The patch of target that this binder covered was formed mostly by helices. Leucines, an isoleucine and a phenylalanine gave it a greasy core, while acidic side chains and a few basic ones lay around and between them. A binder therefore had to fill the greasy parts and answer the charges. The target was the SCP2 domain-containing protein from Candidatus Saccharibacteria, and the binder was a nanobody, numbered here sequentially along its chain. Structures and outcomes alike were computed, not measured: the effect of each sequence change was inferred from how a structure prediction model judged the interface.

Target sequence: MDQSEIKDFLLNFDAAEVRKDEENKLEIFEVNFDKLEKIWQEKMAGDLGDFERETGEKILSKITEGEEPKAIFAIIHDGSKPLKVEMKTGTQLARILREKESVVPSKLMSEREWNLIIGQGQVSAEELRDLLRLSYRLVCE

Starting binder sequence: QVQLVESGGGLVQAGGSLRLSCAASGSKLSRYDMGWYRQAPGKQRELVAAIVGEGFTGYADSVKGRFTLSRDNAKNTVYLQMNSLKPEDTAVYYCNVMEKPPYWGQGTQVTVSS

This is the structural model for those sequences.
Amino acid sequence: MDQSEIKDFLLNFDAAEVRKDEENKLEIFEVNFDKLEKIWQEKMAGDLGDFERETGEKILSKITEGEEPKAIFAIIHDGSKPLKVEMKTGTQLARILREKESVVPSKLMSEREWNLIIGQGQVSAEELRDLLRLSYRLVCE
Amino acid sequence: QVQLVESGGGLVQAGGSLRLSCAASGSKLSRYDMGWYRQAPGKQRELVAAIVGEGFTGYADSVKGRFTLSRDNAKNTVYLQMNSLKPEDTAVYYCNVMEKPPYWGQGTQVTVSS
């Protein structure tokens, strides 16, 4: 996956936004909780399956308990070659996923919970998408 | 909620193999990231293998190269193939979801004799 494809994938998550940090050459992907709340309030008013309703309950409860308007769920190192993407993997997974040489501790975020993935290595495009989905869920649920 | 049942443990000689199973009901395992954990007497439970999404697997250093995690979505089951077993692998083995595991089952005992 190139940088453009990863950006498109990330921006398809509900309430996802991107901002640039020009000084550090980063693209920072955040979830906007005000937007996410509206999206899920509308979904919860409709007809949902049990799994989706449980998901919505977790998301809305977390938003109600939290005070932050946004949270970071992915960071792209803009123009990096090979491409470098950081995401949250959680405390239990962060260390075990580093068995692959292209998965290293994050330097921008807490290495207890975050990894940096080096592109064109041992992580396939589909695997990268799976890790990015995990990061979004960990941040939102 | 998802209900998980571990099986396939037993007594085996060092160098032997076992395959553990984690069968799910109440929800599809494909919706979850899954982990195999183990707990030896007097020690904390530790994650030994994980699968994220459809196929991203990772392993603890102590089991890397010997254990293989796989998923069969049609059977709603996750497996842990354990080869070249050592006495140090003796533990109760558990499967669980990775995201905020709700509760632990009974597990399945693996005992490796020297």
């Amino acid at each position: 996956m190139d940088q453009s494809e990863i950006k498109d994938f990330l921006l398809n998550f509900d309430a996802a936004e991107v901002r640039k940090d020009e000084e550090n050459k980063l693209e920072i992907f955040e979830v906007n909780f005000d937007k996410l709340e509206k999206i899920w309030q509308e979904k919860m008013a409709g007809d949902l399956g049990d799994f989706e309703r449980e998901t919505g309950e977790k998301i809305l409860s977390k938003i109600t308990e939290g005070e932050e308007p946004k949270a970071i769920f992915a960071i792209i190192h803009d123009g990096s070659k090979p491409l470098k993407v950081e995401m949250k993997t959680g405390t239990q997974l962060a260390r075990i996923l580093r068995e692959k040489e292209s998965v290293v501790p994050s330097k921008l975020m807490s290495e207890r919970e975050w990894n940096l993935i080096i592109g064109q290595g041992q992580v396939s495009a589909e695997e990268l998408r799976d890790l990015l989905r995990l990061s979004y869920r960990l941040v939102c649920e | 909620q998802v209900q998980l049942v571990e099986s396939g443990g037993g007594l085996v000689q060092a160098g032997g193999s076992l395959r553990l199973s984690c069968a799910a009901s109440g929800s599809k395992l494909s919706r979850y990231d899954m982990g195999w954990y183990r707990q030896a007497p007097g020690k904390q439970r530790e994650l030994v293998a994980a699968i994220v999404g459809e196929g991203f697997t990772g392993y603890a250093d102590s089991v890397k190269g010997r254990f293989t995690l796989s998923r069969d979505n049609a059977k709603n089951t996750v497996y842990l193939q354990m080869n070249s077993l050592k006495p140090e692998d003796t533990a109760v083995y558990y499967c669980n979801v990775m995201e905020k595991p709700p509760y632990w089952g009974q597990g399945t005992q693996v005992t490796v004799s020297s």

In the starting model, the binder's Asp33 and Glu99 both formed salt bridges with the target's Arg137. Phe56, in the second binding loop (CDR2), sat among the target's Leu97, Lys100, Val123, Glu127 and Leu131. This was the first baseline.

The first variant carried three mutations: tyrosine in place of Arg31, isoleucine in place of Val52 and isoleucine in place of Thr57. In the first binding loop (CDR1), Arg31 had rested on the target's Phe51. In CDR2, Val52 had packed against Leu93, Asp130, Leu131 and Leu134, and Thr57 had only grazed Glu99 and Lys100. Once all three were in the sequence, affinity was predicted to be far higher, and they became the new baseline. Tyr31 still covered Phe51, Ile52 kept all its contacts but Leu131, and Ile57 held no steady contact. An aromatic ring may suit Phe51 better than a charged arginine, but the three effects could not be separated.

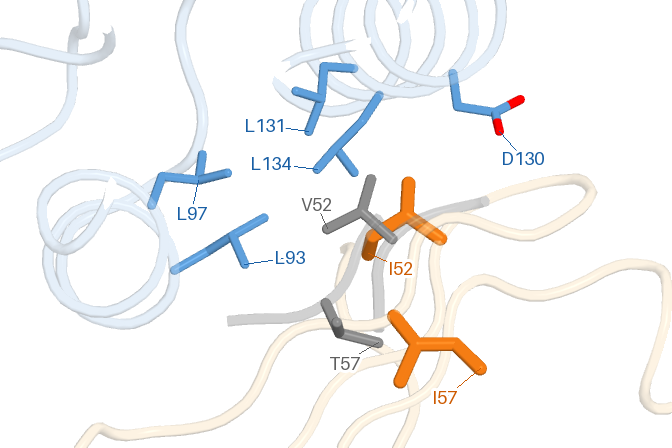
Close-up of isoleucine in place of Val52 and of Thr57, with old side chains in gray, new ones in orange and the target's Leu93, Leu97, Asp130, Leu131 and Leu134 in blue. Dashes in these pictures mark polar contacts in a single prediction; only those that persist from model to model count as bonds in the text.

Next came serine in place of Ile52 and leucine in place of Met98. Ile52 had packed on the target's Leu93, Asp130 and Leu134; Met98, in the third binding loop (CDR3), had packed on Leu93. After this pair of mutations, the predicted affinity for the target was higher, and both were kept. The binder shifted in the model. Ser52 touched only Leu134, while Leu98 reached both Gln92 and Leu93, and the binder's Glu54 now lay against Arg133 and Leu134. The gain may have come from Leu98 and the new pose, since serine offered less greasy surface than isoleucine.

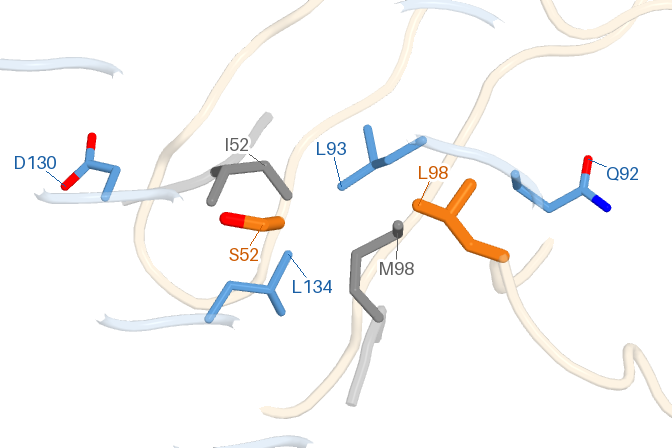
Close-up of serine in place of Ile52 and leucine in place of Met98, near the target's Gln92, Leu93, Asp130 and Leu134.

A single mutation followed: isoleucine in place of Gly53 in CDR2, where the glycine had made only slight contact with the target's Arg137. With Ile53 installed, the binder was predicted to be superior to the baseline, and the mutation was carried forward. Ile53 packed on both Phe51 and Arg137. Because nothing else changed, the predicted gain belonged to this position, probably because a greasy side chain filled space that glycine had left open.

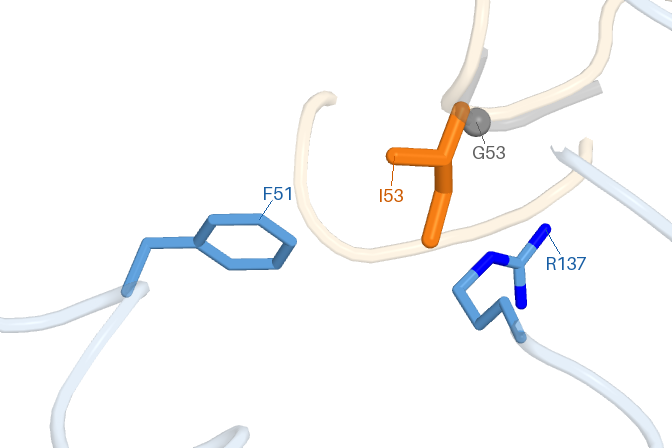
Close-up of isoleucine in place of Gly53, beside the target's Phe51 and Arg137.

The next variant put leucine in place of Ala50 and alanine in place of Ile53. Ala50, at the edge of CDR2, had lightly touched the target's Leu93, and Ile53 had its contacts with Phe51 and Arg137. Should the binder carry both, its affinity was expected to fall sharply, so the baseline stood. Leu50 did pack on Leu93 and Ile96, but Ala53 kept only a faint contact with Arg137, Ser52 lost Leu134 and Leu98 lost Leu93. The larger residue at 50 may have crowded its neighbors, though the shortened side chain at 53 could share the blame.

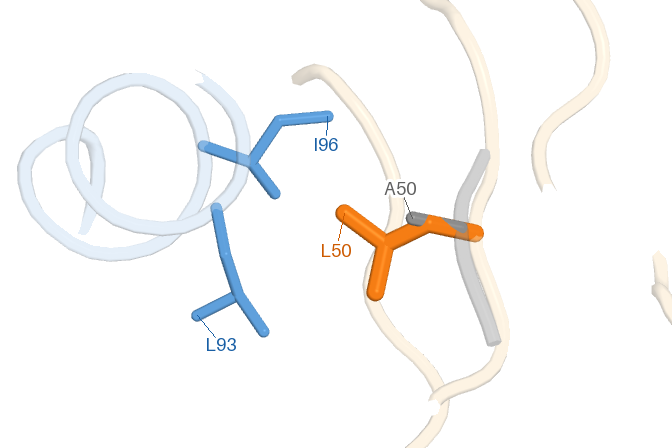
Close-up of leucine in place of Ala50, near the target's Leu93 and Ile96.

Leucine in place of Ala50 was then paired with methionine in place of Leu98, which had been packing on the target's Gln92 and Leu93. The bottom line on this pair was much poorer predicted binding, and neither mutation was kept. Leu50 again packed on Leu93, but Met98 held only Gln92, Ser52 lost Leu134, and the binder's Glu99 lost its contacts with Gly90 and Thr91. Leu50 was common to both of these variants, which again suggests crowding without proving it.

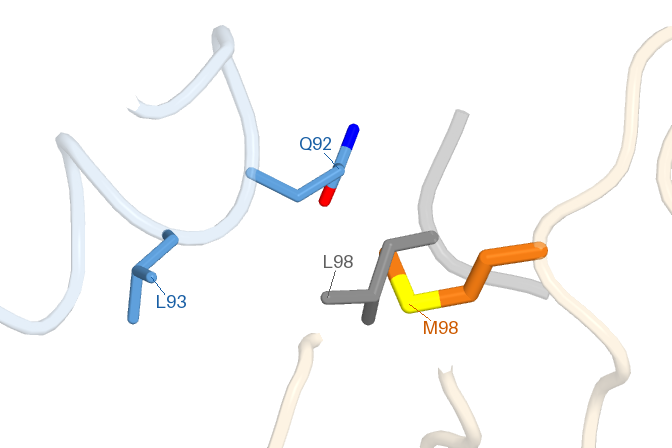
Close-up of methionine in place of Leu98, near the target's Gln92 and Leu93.

Another variant had asparagine in place of Asp33 and glycine in place of Leu98. Asp33, in CDR1, had held its salt bridge with the target's Arg137, and Leu98 its packing on Gln92 and Leu93. Against the target, this variant was predicted to perform far worse than the baseline, which remained unchanged. The model could not place the binder with confidence, so no new contacts can be described. Asparagine is similar in size to aspartate but carries no charge, so losing the salt bridge is a likely factor, alongside the missing leucine.

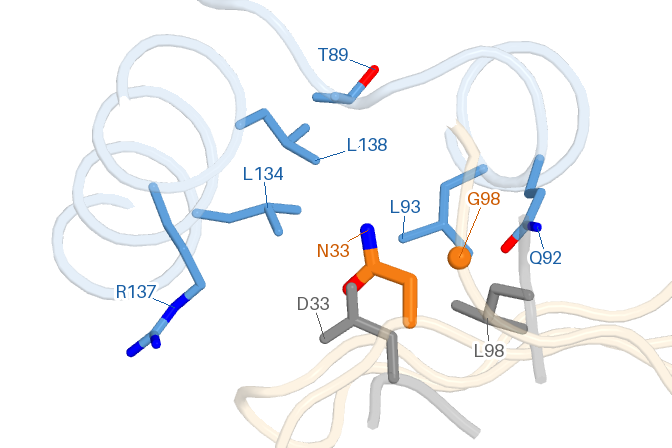
Close-up of asparagine in place of Asp33 and glycine in place of Leu98, with the target's Leu93, Leu134 and Arg137 among the residues drawn.

Leucine in place of Tyr31 was tested with arginine in place of Phe56. Tyr31 had packed on the target's Phe51 and Glu54, and Phe56 on Leu93, Leu97, Glu127 and Leu131. Once both were in the sequence, affinity was predicted to be far lower, and the baseline was retained. Again no reliable pose emerged. A charged arginine probably fits poorly among those leucines, even with Glu127 nearby.

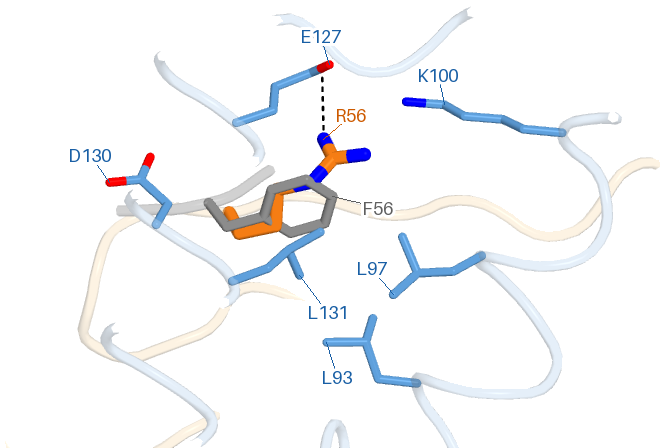
Close-up of arginine in place of Phe56, among the target's Leu93, Leu97, Lys100, Glu127, Asp130 and Leu131.

Isoleucine in place of Leu29 was combined with isoleucine in place of Ser52. Leu29, in CDR1, had no steady contact with the target, and Ser52 had touched Leu134. After these mutations, the predicted affinity was higher, and both joined the baseline. Ile29 still made no steady contact. Ile52 packed on Asp130 and Leu134, and the backbone of Phe56 gained a hydrogen bond to Asp130. The broader greasy side chain at 52 is the likelier contributor, although the pair was not separated.

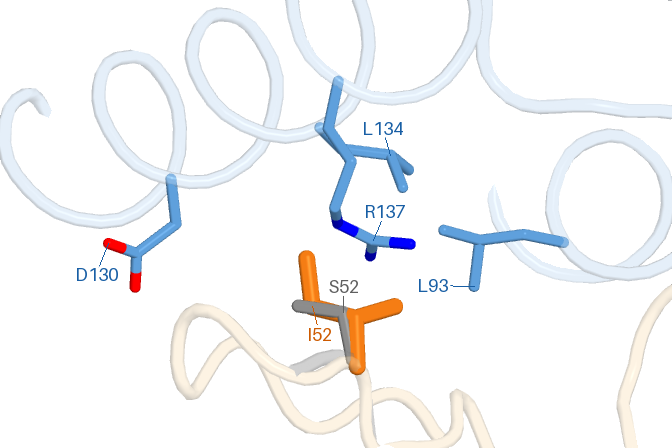
Close-up of isoleucine in place of Ser52, near the target's Leu93, Asp130, Leu134 and Arg137.

Three mutations came together next: proline in place of Asp33, arginine in place of Gly58 and phenylalanine in place of Tyr59. Asp33 had its salt bridge with the target's Arg137; Gly58 lightly touched Ile96, and Tyr59 lightly touched Ile96 and Glu99. With all three installed, the binder was predicted to be far inferior, and none was kept. The pose shifted. Pro33 packed on Leu134, Arg58 lay near the like-charged Lys100, and Phe59 had no steady contact. Loss of the negative charge facing Arg137 is a plausible cause, as it was with asparagine at 33.

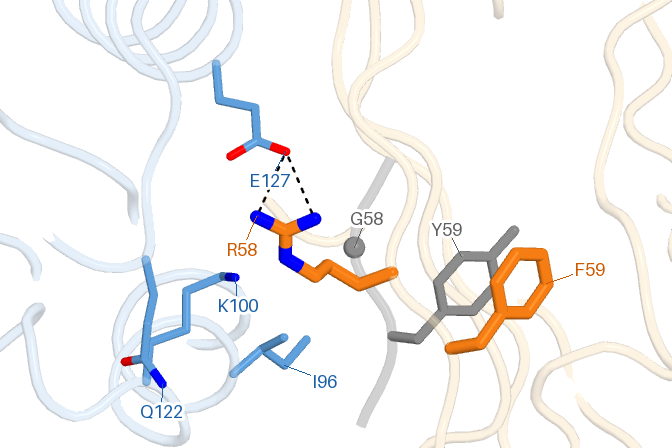
Close-up of arginine in place of Gly58 and phenylalanine in place of Tyr59, near the target's Ile96, Lys100, Gln122 and Glu127.

Methionine in place of Tyr59 was then tried alone, against the same light contacts with the target's Ile96 and Glu99. Should the binder carry it, affinity was predicted to hold about steady, so the baseline was left as it was. Met59 made equally light contacts. A residue at the margin probably had little to lose.

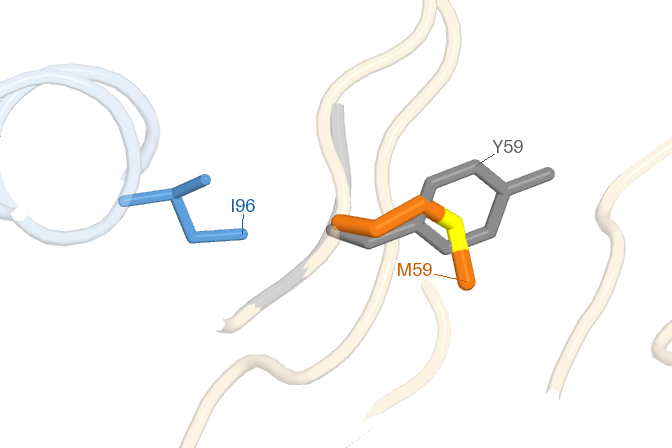
Close-up of methionine in place of Tyr59, beside the target's Ile96.

Lysine in place of Tyr31 was joined by glutamate in place of Phe56. Tyr31's side chain had been hydrogen-bonded to the backbone of the target's Phe51 while packing on Phe51 and Glu54; Phe56 lay among Leu93, Leu97, Glu127, Asp130 and Leu131. The bottom line was far poorer predicted binding, and neither mutation was adopted. No trustworthy pose resulted. A negative charge at 56 would face the acidic Glu127 and Asp130 as well as the leucines, a likely penalty.

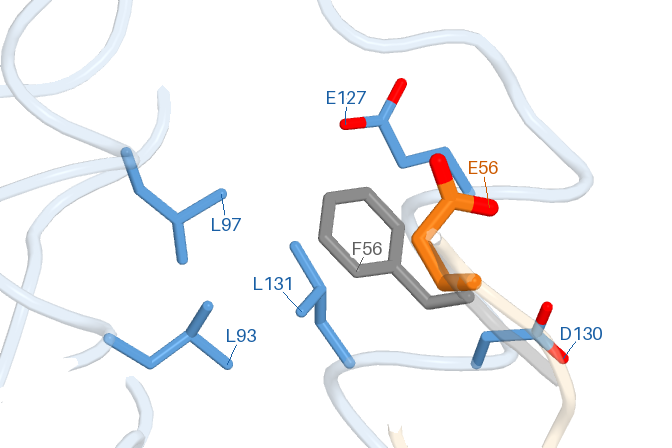
Close-up of glutamate in place of Phe56, among the target's Leu93, Leu97, Glu127, Asp130 and Leu131.

Leucine in place of Ile52 was a lone mutation at a residue packed on the target's Asp130 and Leu134. Against the target, this variant was predicted to perform worse than the baseline, and Ile52 stayed. Leu52 kept Leu134 and gained Leu93 but lost Asp130. Leucine and isoleucine are equally greasy and differ in branching, so side-chain shape probably mattered here.

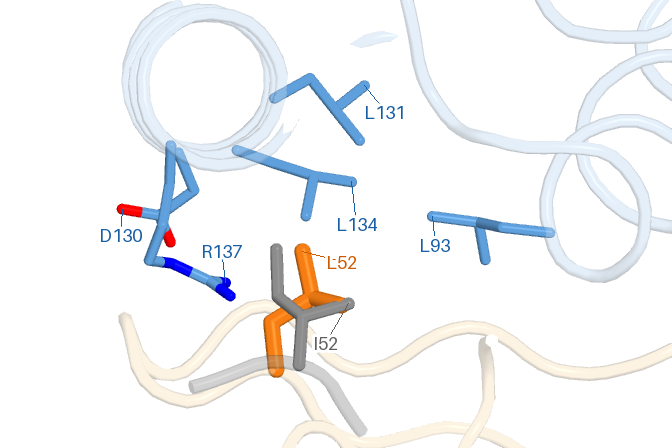
Close-up of leucine in place of Ile52, near the target's Leu93, Asp130, Leu131, Leu134 and Arg137.

The next variant carried asparagine in place of Tyr31, glutamate in place of Gly58 and phenylalanine in place of Leu98. Tyr31 had its Phe51 and Glu54 contacts, Gly58 grazed the target's Ile96, and Leu98 lay lightly against Gln92 and Leu93. Once these were in the sequence, affinity was predicted to be lower, and the baseline held. Asn31 still packed on Phe51, Glu58 formed a salt bridge with Lys100, and Phe98 packed on Gln92. Yet the binder's Glu99 lost contacts with Gly90 and Thr91, so the new salt bridge was apparently not enough to compensate.

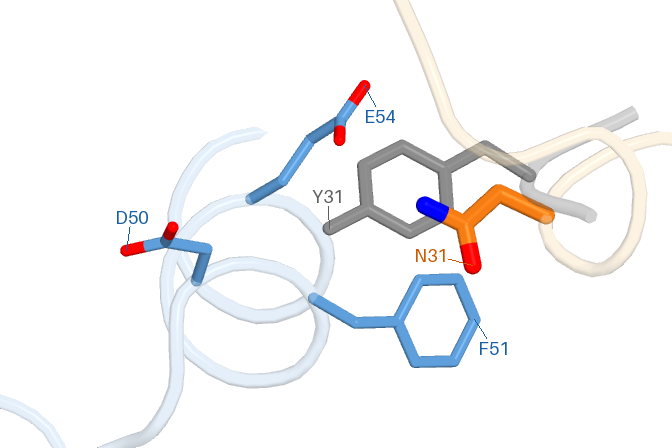
Close-up of asparagine in place of Tyr31, near the target's Asp50, Phe51 and Glu54.

Asparagine in place of Tyr31 returned with glutamine in place of the binder's Glu99, whose side chain had been hydrogen-bonded to the backbone of the target's Thr91 and Gln92. After this pair, the predicted affinity was about the same, and the baseline was not replaced. Asn31 kept Phe51, while Gln99 left its old partners and packed on Leu138. The contacts do not explain why so much rearrangement cost so little.

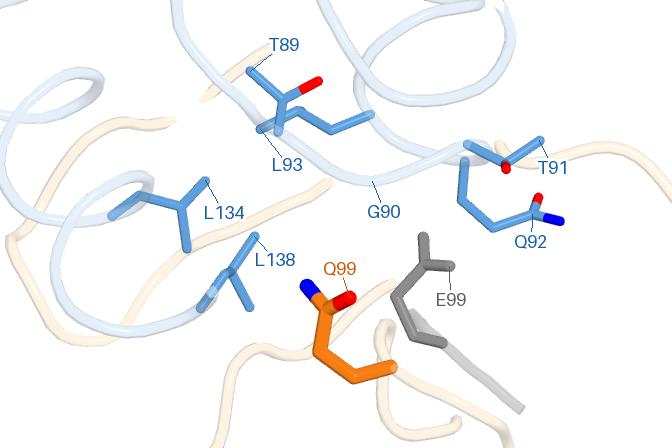
Close-up of glutamine in place of the binder's Glu99, with the target's Gly90, Thr91, Gln92 and Leu138 among the residues drawn.

Methionine in place of Tyr31 was paired with serine in place of Gly55, which had only brushed the target's Asp130. With both installed, the binder was predicted to be far inferior, and the baseline survived. Met31 still packed on Phe51, and Ser55 gained hydrogen bonds to Asp130, but the pose shifted: Ile52 lost Leu134, and Ile53 lost Phe51 and Arg137. Those lost greasy contacts probably outweighed the new polar ones.

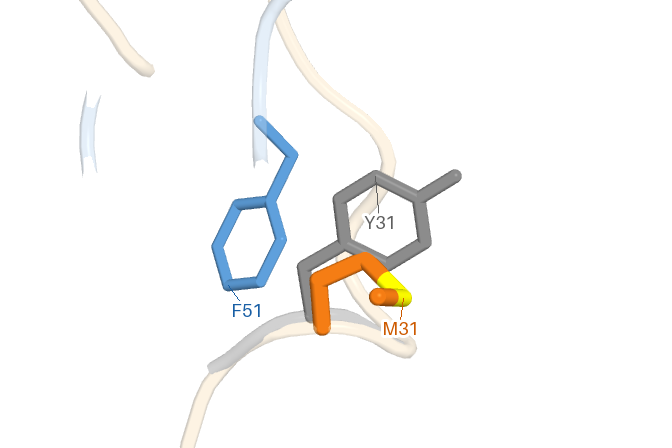
Close-up of methionine in place of Tyr31, with the old binder laid onto the new pose and the target's Phe51 drawn.

The best design overall was therefore the baseline set by isoleucine at 29 and 52. It also carried Tyr31, Ile53, Ile57 and Leu98, and was predicted to bind far better than the starting binder.

Final binder sequence: QVQLVESGGGLVQAGGSLRLSCAASGSKISYYDMGWYRQAPGKQRELVAAIIIEGFIGYADSVKGRFTLSRDNAKNTVYLQMNSLKPEDTAVYYCNVLEKPPYWGQGTQVTVSS

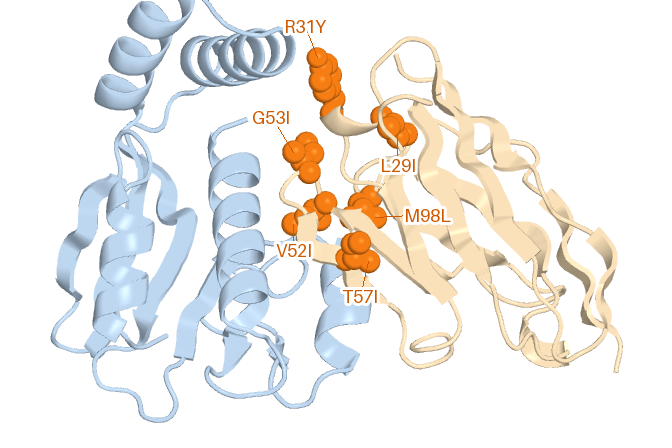
The whole final complex, with the target in pale blue, the binder in pale orange and the side chains that differ from the start shown as orange spheres.

For this target, the predictions favored a greasy CDR2 framed by well-placed charge. Position 53 gave the clearest lesson: isoleucine beat glycine on its own, covering Phe51 and Arg137. Position 52 favored isoleucine over leucine, although serine had once been accepted alongside Leu98. Phe56 appeared to need its large, uncharged ring among the leucines, since both charged replacements failed, each beside a change at 31. Asp33 seemed valuable for its negative charge opposite Arg137, though its replacements were never tested alone.

Leucine at 98 looked preferable to methionine, glycine or phenylalanine, again only in combinations. Tyr31 suited Phe51, yet asparagine was tolerated in one pairing, so tyrosine was not shown to be essential. Position 59 tolerated methionine, and the binder's Glu99 may be replaceable. The predictions advised against bulk at position 50, charge at 56 and any change that pulls the isoleucines at 52 and 53 off their partners. They also cautioned that a new salt bridge or hydrogen bond at the edge need not repay a disturbed core.